# Nanobody substitutions against a bacterial nucleotidyltransferase domain

The nanobody covers a largely hydrophobic patch of strands and helix, bordered by a loop with acidic residues, on a bacterial polymerase beta nucleotidyltransferase domain-containing protein. All structures and binding effects here are model predictions, and experiments might show something different.

Target sequence: MASLDKVYKQIEVFARECDAEKVVLFGSRARGDNLPKSDIDIAVAGCRDFGRLSYLIEERLDTLLDVDVVNLDEPLSQQLLDEIARDGVILYEKI

Starting nanobody: QLQLVESGGGLVQPGGSLRLSCEASGSISSILVMAWYRQAPGKQRELVAWILSSGITNYADSVKGRFTISRDNAKNTVYLQMNSLRPEDTAIYYCAALGAEGGRFGWHWGKGTPVTVSS

In silico complex, binder last:
């Protein structure tokens, strides 16, 4: 199983390949209070081909952890925005 | 730190219009959402409208059809066009942004601009 740092780097590569604007890590792993098997929660903004990004994460990511991917370019709940505001950290931002 | 500066508030009669502006500036590197909230005396602050960088918007039911949020990315400015104003729209209106500082997201708030709708 690849280290978590390597998994995050893969997500960055996929995001760049799909021309996403931003990837935000949130939830327990962003806070640092996660359990070893906690999901990876990410939110993606500005990704025109979100389906391809989701496919790459689901099929090509080198991890057994579940990765929950949310598209910020779709209508969102206030609850999700508040979760990102509470815990969110940037994983990737397009230069 | 991200700074938000509102303008455009004031006194207006029922049925009138106002246009609020909020200019974002500062060293923050990432803004996901720009929004308007309002707080009337004795009430909790409530969402009025928000806009993503993609252009997707959301409105409170009480303002749908009367208010329009828009963004000028070149000026880092968000607007709230308020038409058909009613006395119940009286509140302090706050510009807000969901953005990152030091890599960590949070809500950032302006000082607020008062809007009074009265005869």
């Amino acid at each position: 199983m690849a280290s978590l740092d390597k998994v995050y780097k893969q997500i960055e590569v996929f995001a760049r390949e799909c021309d996403a604007e931003k990837v935000v890590l949130f939830g327990s792993r962003a806070r640092g209070d996660n359990l070893p098997k906690s999901d990876i929660d990410i939110a993606v903004a500005g990704c025109r081909d979100f389906g391809r990004l989701s496919y790459l994460i689901e099929e090509r990511l080198d991890t057994l952890l579940d990765v929950d991917v949310v598209n910020l370019d779709e209508p969102l709940s206030q609850q999700l925005l508040d979760e990102i505001a509470r815990d969110g950290v940037i994983l990737y931002e397009k230069i | 730190q991200l700074q938000l500066v509102e303008s455009g508030g004031g006194l207006v009669q029922p049925g009138g219009s106002l246009r609020l502006s909020c200019e974002a500036s500062g060293s923050i590197s990432s803004i996901l959402v720009m929004a308007w909230y309002r707080q009337a005396p004795g009430k909790q602050r409530e969402l009025v409208a928000w806009i993503l960088s993609s252009g997707i918007t959301n409105y409170a039911d009480s303002v749908k059809g009367r208010f329009t949020i828009s963004r000028d990315n070149a000026k880092n400015t968000v607007y709230l066009q308020m038409n058909s104003l009613r006395p119940e729209d009286t509140a302090i209106y706050y510009c807000a942004a969901l953005g990152a500082e030091g890599g960590r997201f949070g809500w950032h708030w302006g000082k607020g601009t008062p809007v009074t709708v009265s005869s």

Numbering is sequential along each chain, not by an antibody scheme. Every substitution is in the binder.

## CDR1 and CDR3 against the target strands

Round 1 changes serine 29 to arginine in CDR1, and the variant is predicted to bind more tightly. Both side chains only graze target Glu93, so the contacts do not explain the gain, though attraction between opposite charges may contribute. This variant becomes the current lead.

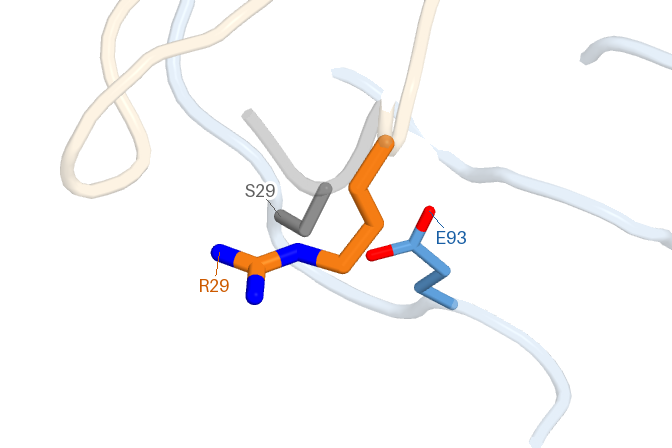
Serine 29 (gray) to arginine (orange), beside target Glu93 (blue). Throughout, dashed lines are the polar contacts of just the one model drawn; the description keeps to bonds found in a majority of the models.

Round 2 changes arginine 104 to tyrosine in CDR3, and predicted binding is much weaker. Arg104 rests against target Val89, whereas the variant has no reliable placement from which to read new contacts. The current lead keeps arginine.

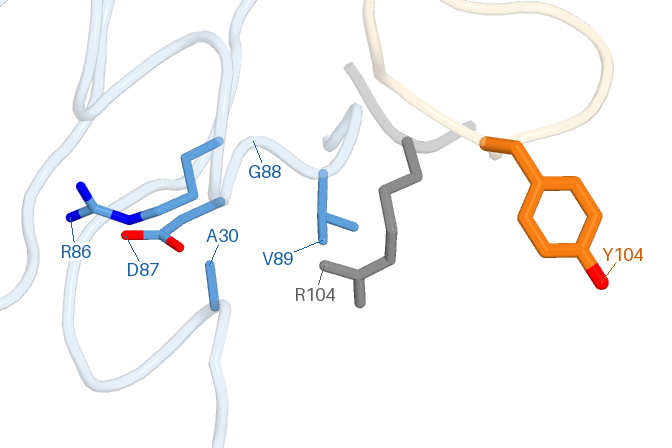
Arginine 104 to tyrosine, near target Asp87, Gly88 and Val89.

Round 3 changes leucine 32 to alanine in CDR1, giving what is expected to be a far weaker binder. Leu32 lies against target Lys22 and Leu72, and with alanine the complex cannot be modelled with confidence. A methyl group probably leaves this nonpolar space underfilled. Leucine stays.

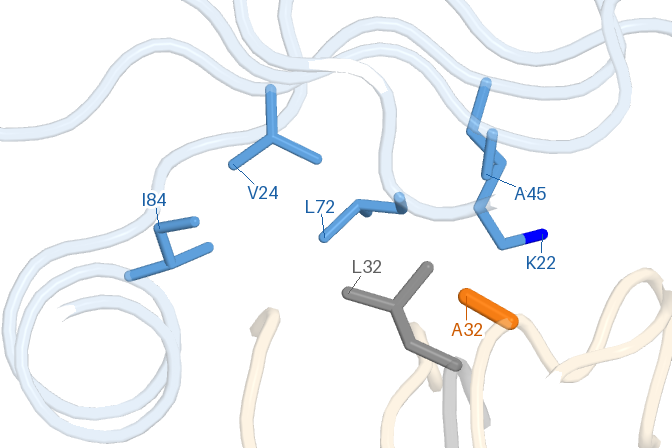
Leucine 32 to alanine, among target Lys22, Val24 and Leu72.

Round 4 changes phenylalanine 105 to tyrosine in CDR3, and predicted binding is about the same. Either ring sits among target Val24, Ile84, Gly88, Val89 and Ile90, with a backbone hydrogen bond to Gly88, so the site seems to have room for a hydroxyl. Binder Tyr37 gains packing against target Gln78, while binder Leu98 loses target Leu81. The current lead is unchanged.

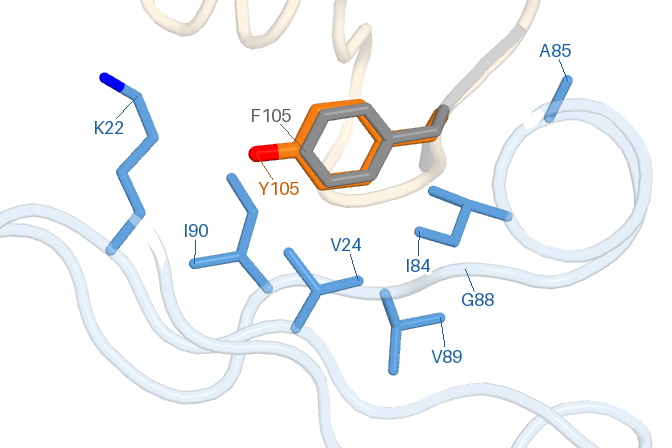
Phenylalanine 105 to tyrosine, among target Val24, Ile84, Gly88 and Ile90.

Round 5 changes glycine 103 to tyrosine in CDR3, with little effect on predicted binding. The hydrogen bond to target Ile90 joins two backbones and survives the added ring. Binder Arg29 gains contact with Ile90 and a salt bridge to target Glu93, while binder Ala100 loses Ile90. The substitution is set aside.

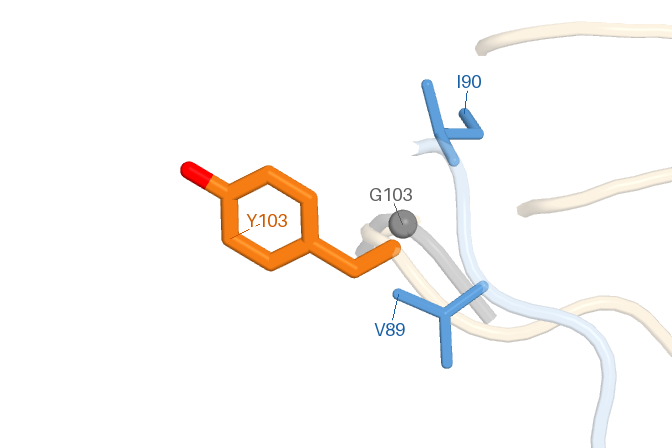
Glycine 103 to tyrosine, beside target Val89 and Ile90.

Round 6 changes leucine 32 to histidine, which is predicted to destabilize the complex greatly. Leucine's packing against target Lys22 and Leu72 gives way to an uncertain binding mode. A flat, polar ring is probably a poor match for these aliphatic surfaces, and the current lead retains leucine.

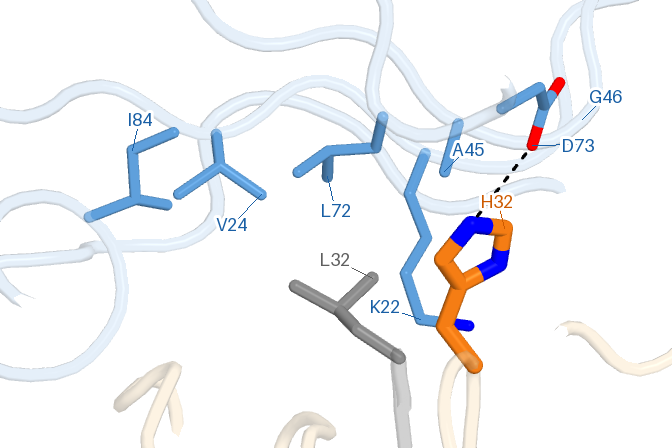
Leucine 32 to histidine, among target Lys22, Val24 and Leu72.

Round 7 changes glycine 103 to leucine, and predicted binding is essentially unchanged. The backbone bond to target Ile90 persists. Binder Arg29 again picks up target Ile90 and Glu93, and binder Trp50 reaches target Gln78, without net benefit. Position 103 appears to work through its main chain, and glycine stays.

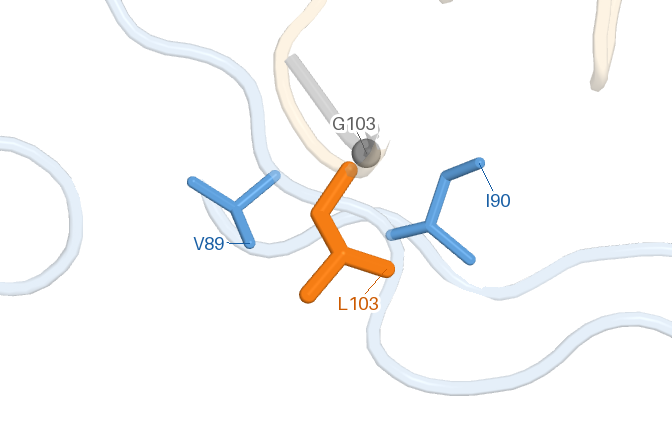
Glycine 103 to leucine, beside target Val89 and Ile90.

## CDR2, its neighbors and the target loop

Round 8 changes leucine 52 to threonine in CDR2, and predicted binding is stronger. Leucine presses against target Asp73, whereas threonine only brushes target Leu72, and binder Ser54 now hydrogen bonds to Asp73. The carboxylate plausibly prefers a hydroxyl partner to a greasy neighbor. Thr52 joins Arg29 in the current lead.

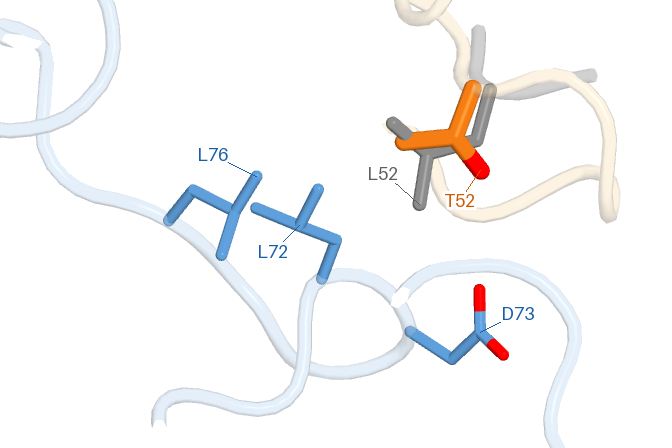
Leucine 52 to threonine, near target Leu72, Asp73 and Leu76.

Round 9 changes leucine 32 to tyrosine, and the variant is predicted to bind far more weakly. In the current lead, Leu32 contacts target Val24 as well as Lys22 and Leu72. The tyrosine variant finds no convincing fit and is dropped. Together with alanine and histidine, this suggests a site that selects for both size and aliphatic character.

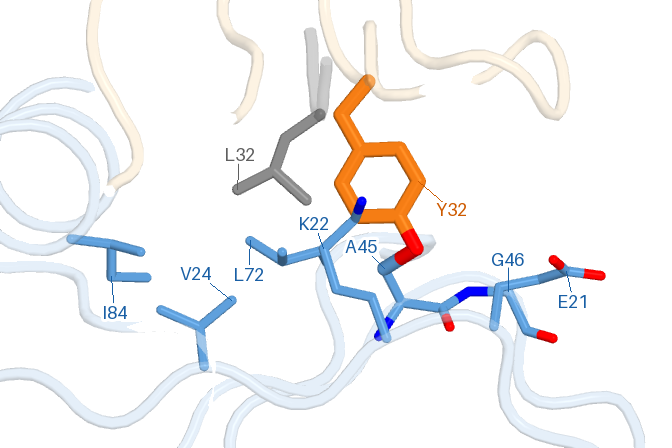
Leucine 32 to tyrosine, among target Lys22, Val24 and Leu72.

Round 10 changes serine 30 to isoleucine in CDR1 and serine 53 to arginine in CDR2, and predicted binding is much weaker. Ser30 hydrogen bonds to target Glu93 through both backbone and side chain, while Ser53 has no consistent partner. The variant's position on the target is unresolved. Losing the Ser30 hydroxyl may matter, but the two effects cannot be separated, and neither substitution is kept.

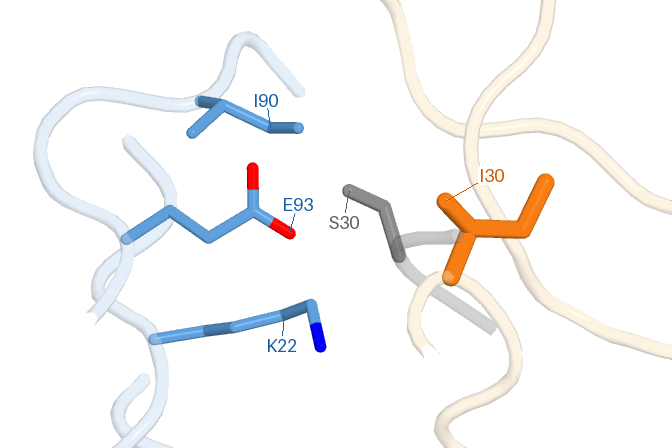
Serine 30 to isoleucine, near target Lys22, Ile90 and Glu93.

Round 11 changes tryptophan 50 to leucine in CDR2 and arginine 104 to tyrosine, a pair predicted to destabilize the complex. Trp50 spans target Pro75, Leu76 and Leu81, but leucine hardly reaches Leu81. Tyr104 trades arginine's packing against target Val89 for a glancing contact with Gly88. Either loss could contribute, and both substitutions are discarded. The penalty is milder than for Tyr104 alone in an earlier lead, which the contacts do not explain.

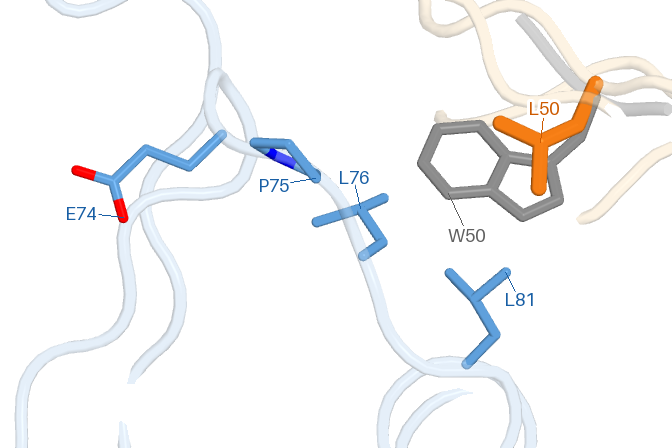
Tryptophan 50 to leucine, near target Pro75, Leu76 and Leu81.

Round 12 changes tryptophan 50 to tyrosine, and the variant is predicted to bind about as tightly as the current lead. Tyrosine gives up target Pro75 but still covers Leu76 and Leu81, and it adds a hydrogen bond to the Leu76 backbone. Binder Arg104 loses its packing against target Val89. Another aromatic ring seems adequate here, but tryptophan stays.

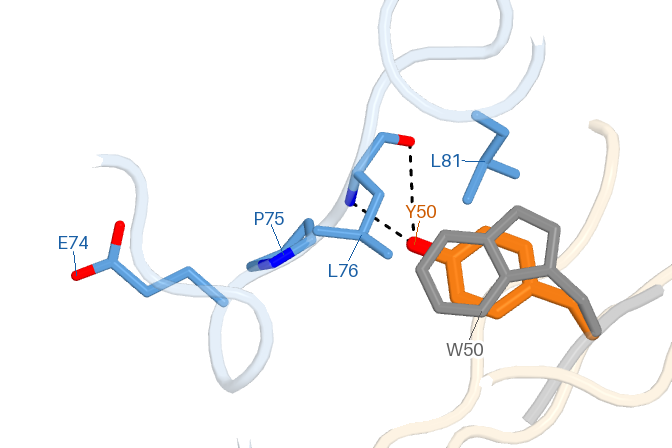
Tryptophan 50 to tyrosine, near target Pro75, Leu76 and Leu81.

## The interface margins and the target helix

Round 13 changes isoleucine 28 to threonine in CDR1, and the result is expected to be a stronger binder. Neither residue makes lasting contact with the target. Elsewhere, binder Ser54 gains packing against target Asp73, and binder Tyr37 loses its hydrogen bond to target Gln78. The benefit is presumably indirect, and Thr28 enters the current lead.

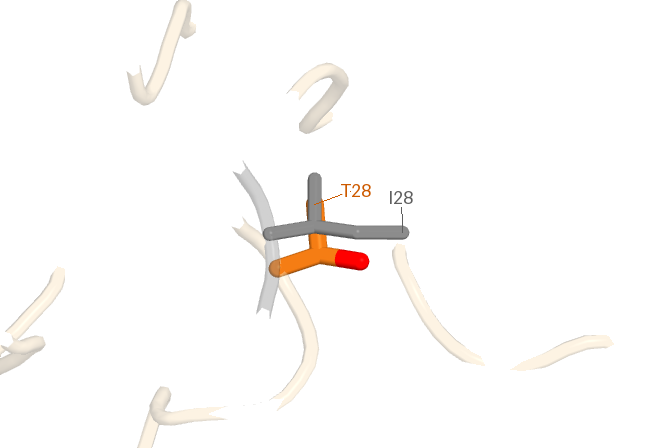
Isoleucine 28 to threonine, with no target residue close enough to draw.

Round 14 changes arginine 29 to tyrosine and, in CDR3, leucine 98 to phenylalanine, and the variant is predicted to bind much more weakly. By now Arg29 hydrogen bonds through its backbone to target Lys22 and also bonds to the backbone of target Lys94. Leu98 fits against Leu81, Ile84 and Ala85 of the target helix. No dependable model of the new complex emerges. Lost polar contacts or crowding at the helix could be responsible, and neither substitution is carried forward.

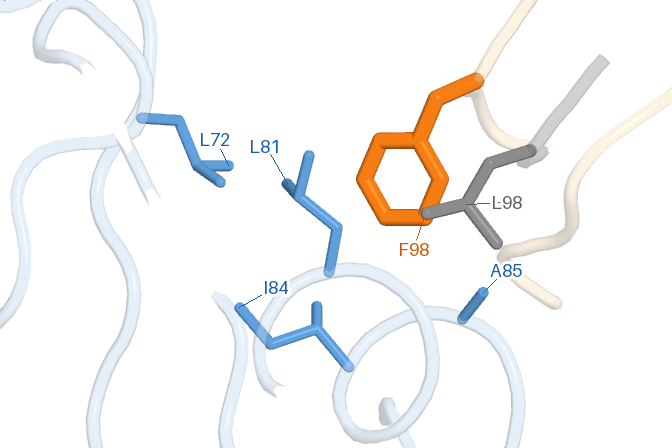
Leucine 98 to phenylalanine, near target Leu81, Ile84 and Ala85.

Round 15 changes tryptophan 50 to serine, and predicted binding is weaker. Tryptophan covers target Leu76 and Leu81, while serine holds no steady contact. Binder Tyr37 regains its hydrogen bond to target Gln78, which apparently cannot make up for the lost hydrophobic cover. The current lead keeps Trp50.

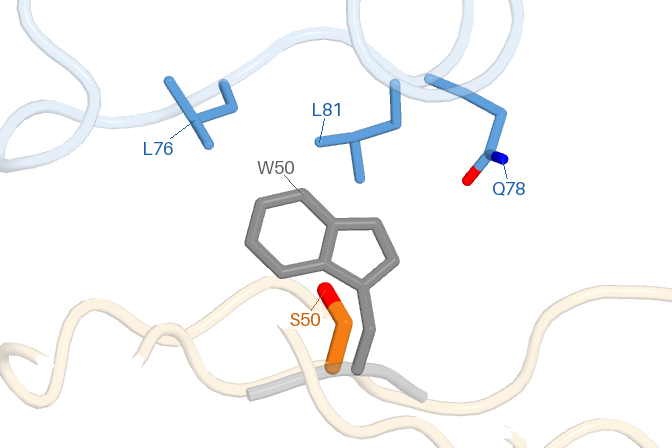
Tryptophan 50 to serine, near target Leu76, Gln78 and Leu81.

Round 16 changes asparagine 58 to glycine in CDR2 and phenylalanine 105 to tyrosine, and together they are predicted to stabilize the complex. Position 58 has no regular target partner before or after, and Tyr105 keeps the contacts of phenylalanine. Binder framework residue Leu47 now meets target Gln78, while binder Trp50 loses target Leu76 and binder Leu98 loses target Leu81. Tyr105 alone is neutral in round 4, which hints at Gly58 or the combination, but Gly58 is never tested alone. Both are kept.

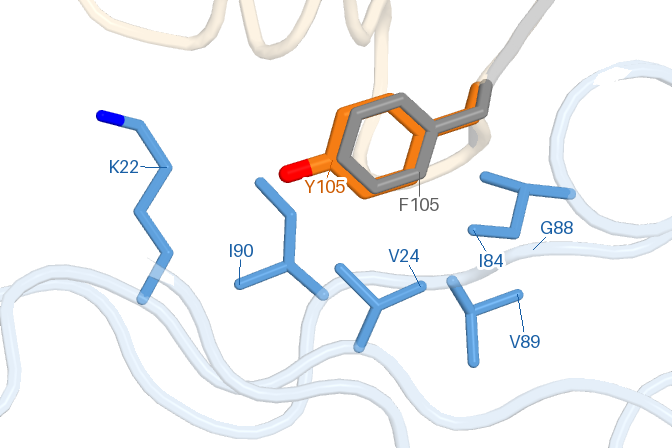
Phenylalanine 105 to tyrosine, among target Val24, Ile84, Val89 and Ile90.

## The whole interface

The best design is the lead from round 16, carrying Thr28, Arg29, Thr52, Gly58 and Tyr105. It is predicted to bind far more tightly than the starting nanobody, and its interface is modelled with confidence.

Final nanobody: QLQLVESGGGLVQPGGSLRLSCEASGSTRSILVMAWYRQAPGKQRELVAWITSSGITGYADSVKGRFTISRDNAKNTVYLQMNSLRPEDTAIYYCAALGAEGGRYGWHWGKGTPVTVSS

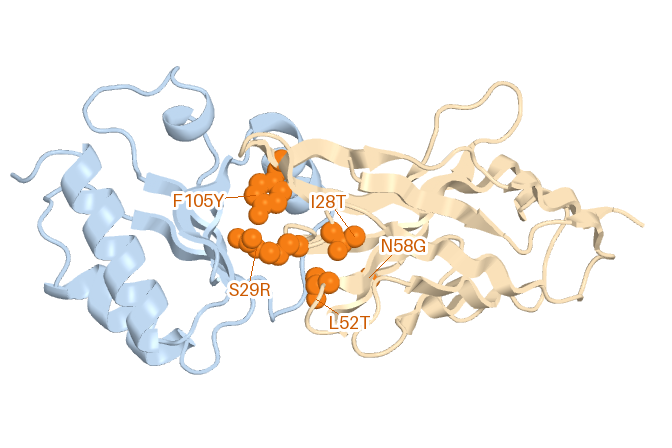
The final complex, with the target pale blue, the binder pale orange and the side chains that differ from the start as orange spheres.

The predictions favor a closely fitted hydrophobic center. Binder position 32 wants leucine against target Lys22, Val24 and Leu72. Position 50 wants an aromatic ring, tryptophan or tyrosine, that reaches target Leu81. Position 105 takes phenylalanine or tyrosine between the target strands and helix, with binder Leu98 lying along that helix. Binder positions 103 and 105 make backbone hydrogen bonds to target Ile90 and Gly88, and larger side chains at 103 are tolerated without gain.

Around this center, the predictions favor polar binder residues: arginine at 29 near target Glu93, threonine at 28, and threonine at 52, with Ser54 bonding to target Asp73. Glycine at 58 is supported only alongside Tyr105.

They disfavor alanine, histidine or tyrosine at 32, a small side chain at 50, and tyrosine in place of Arg104. Ile30 with Arg53, and Tyr29 with Phe98, are also best avoided, although the evidence applies only to each pair.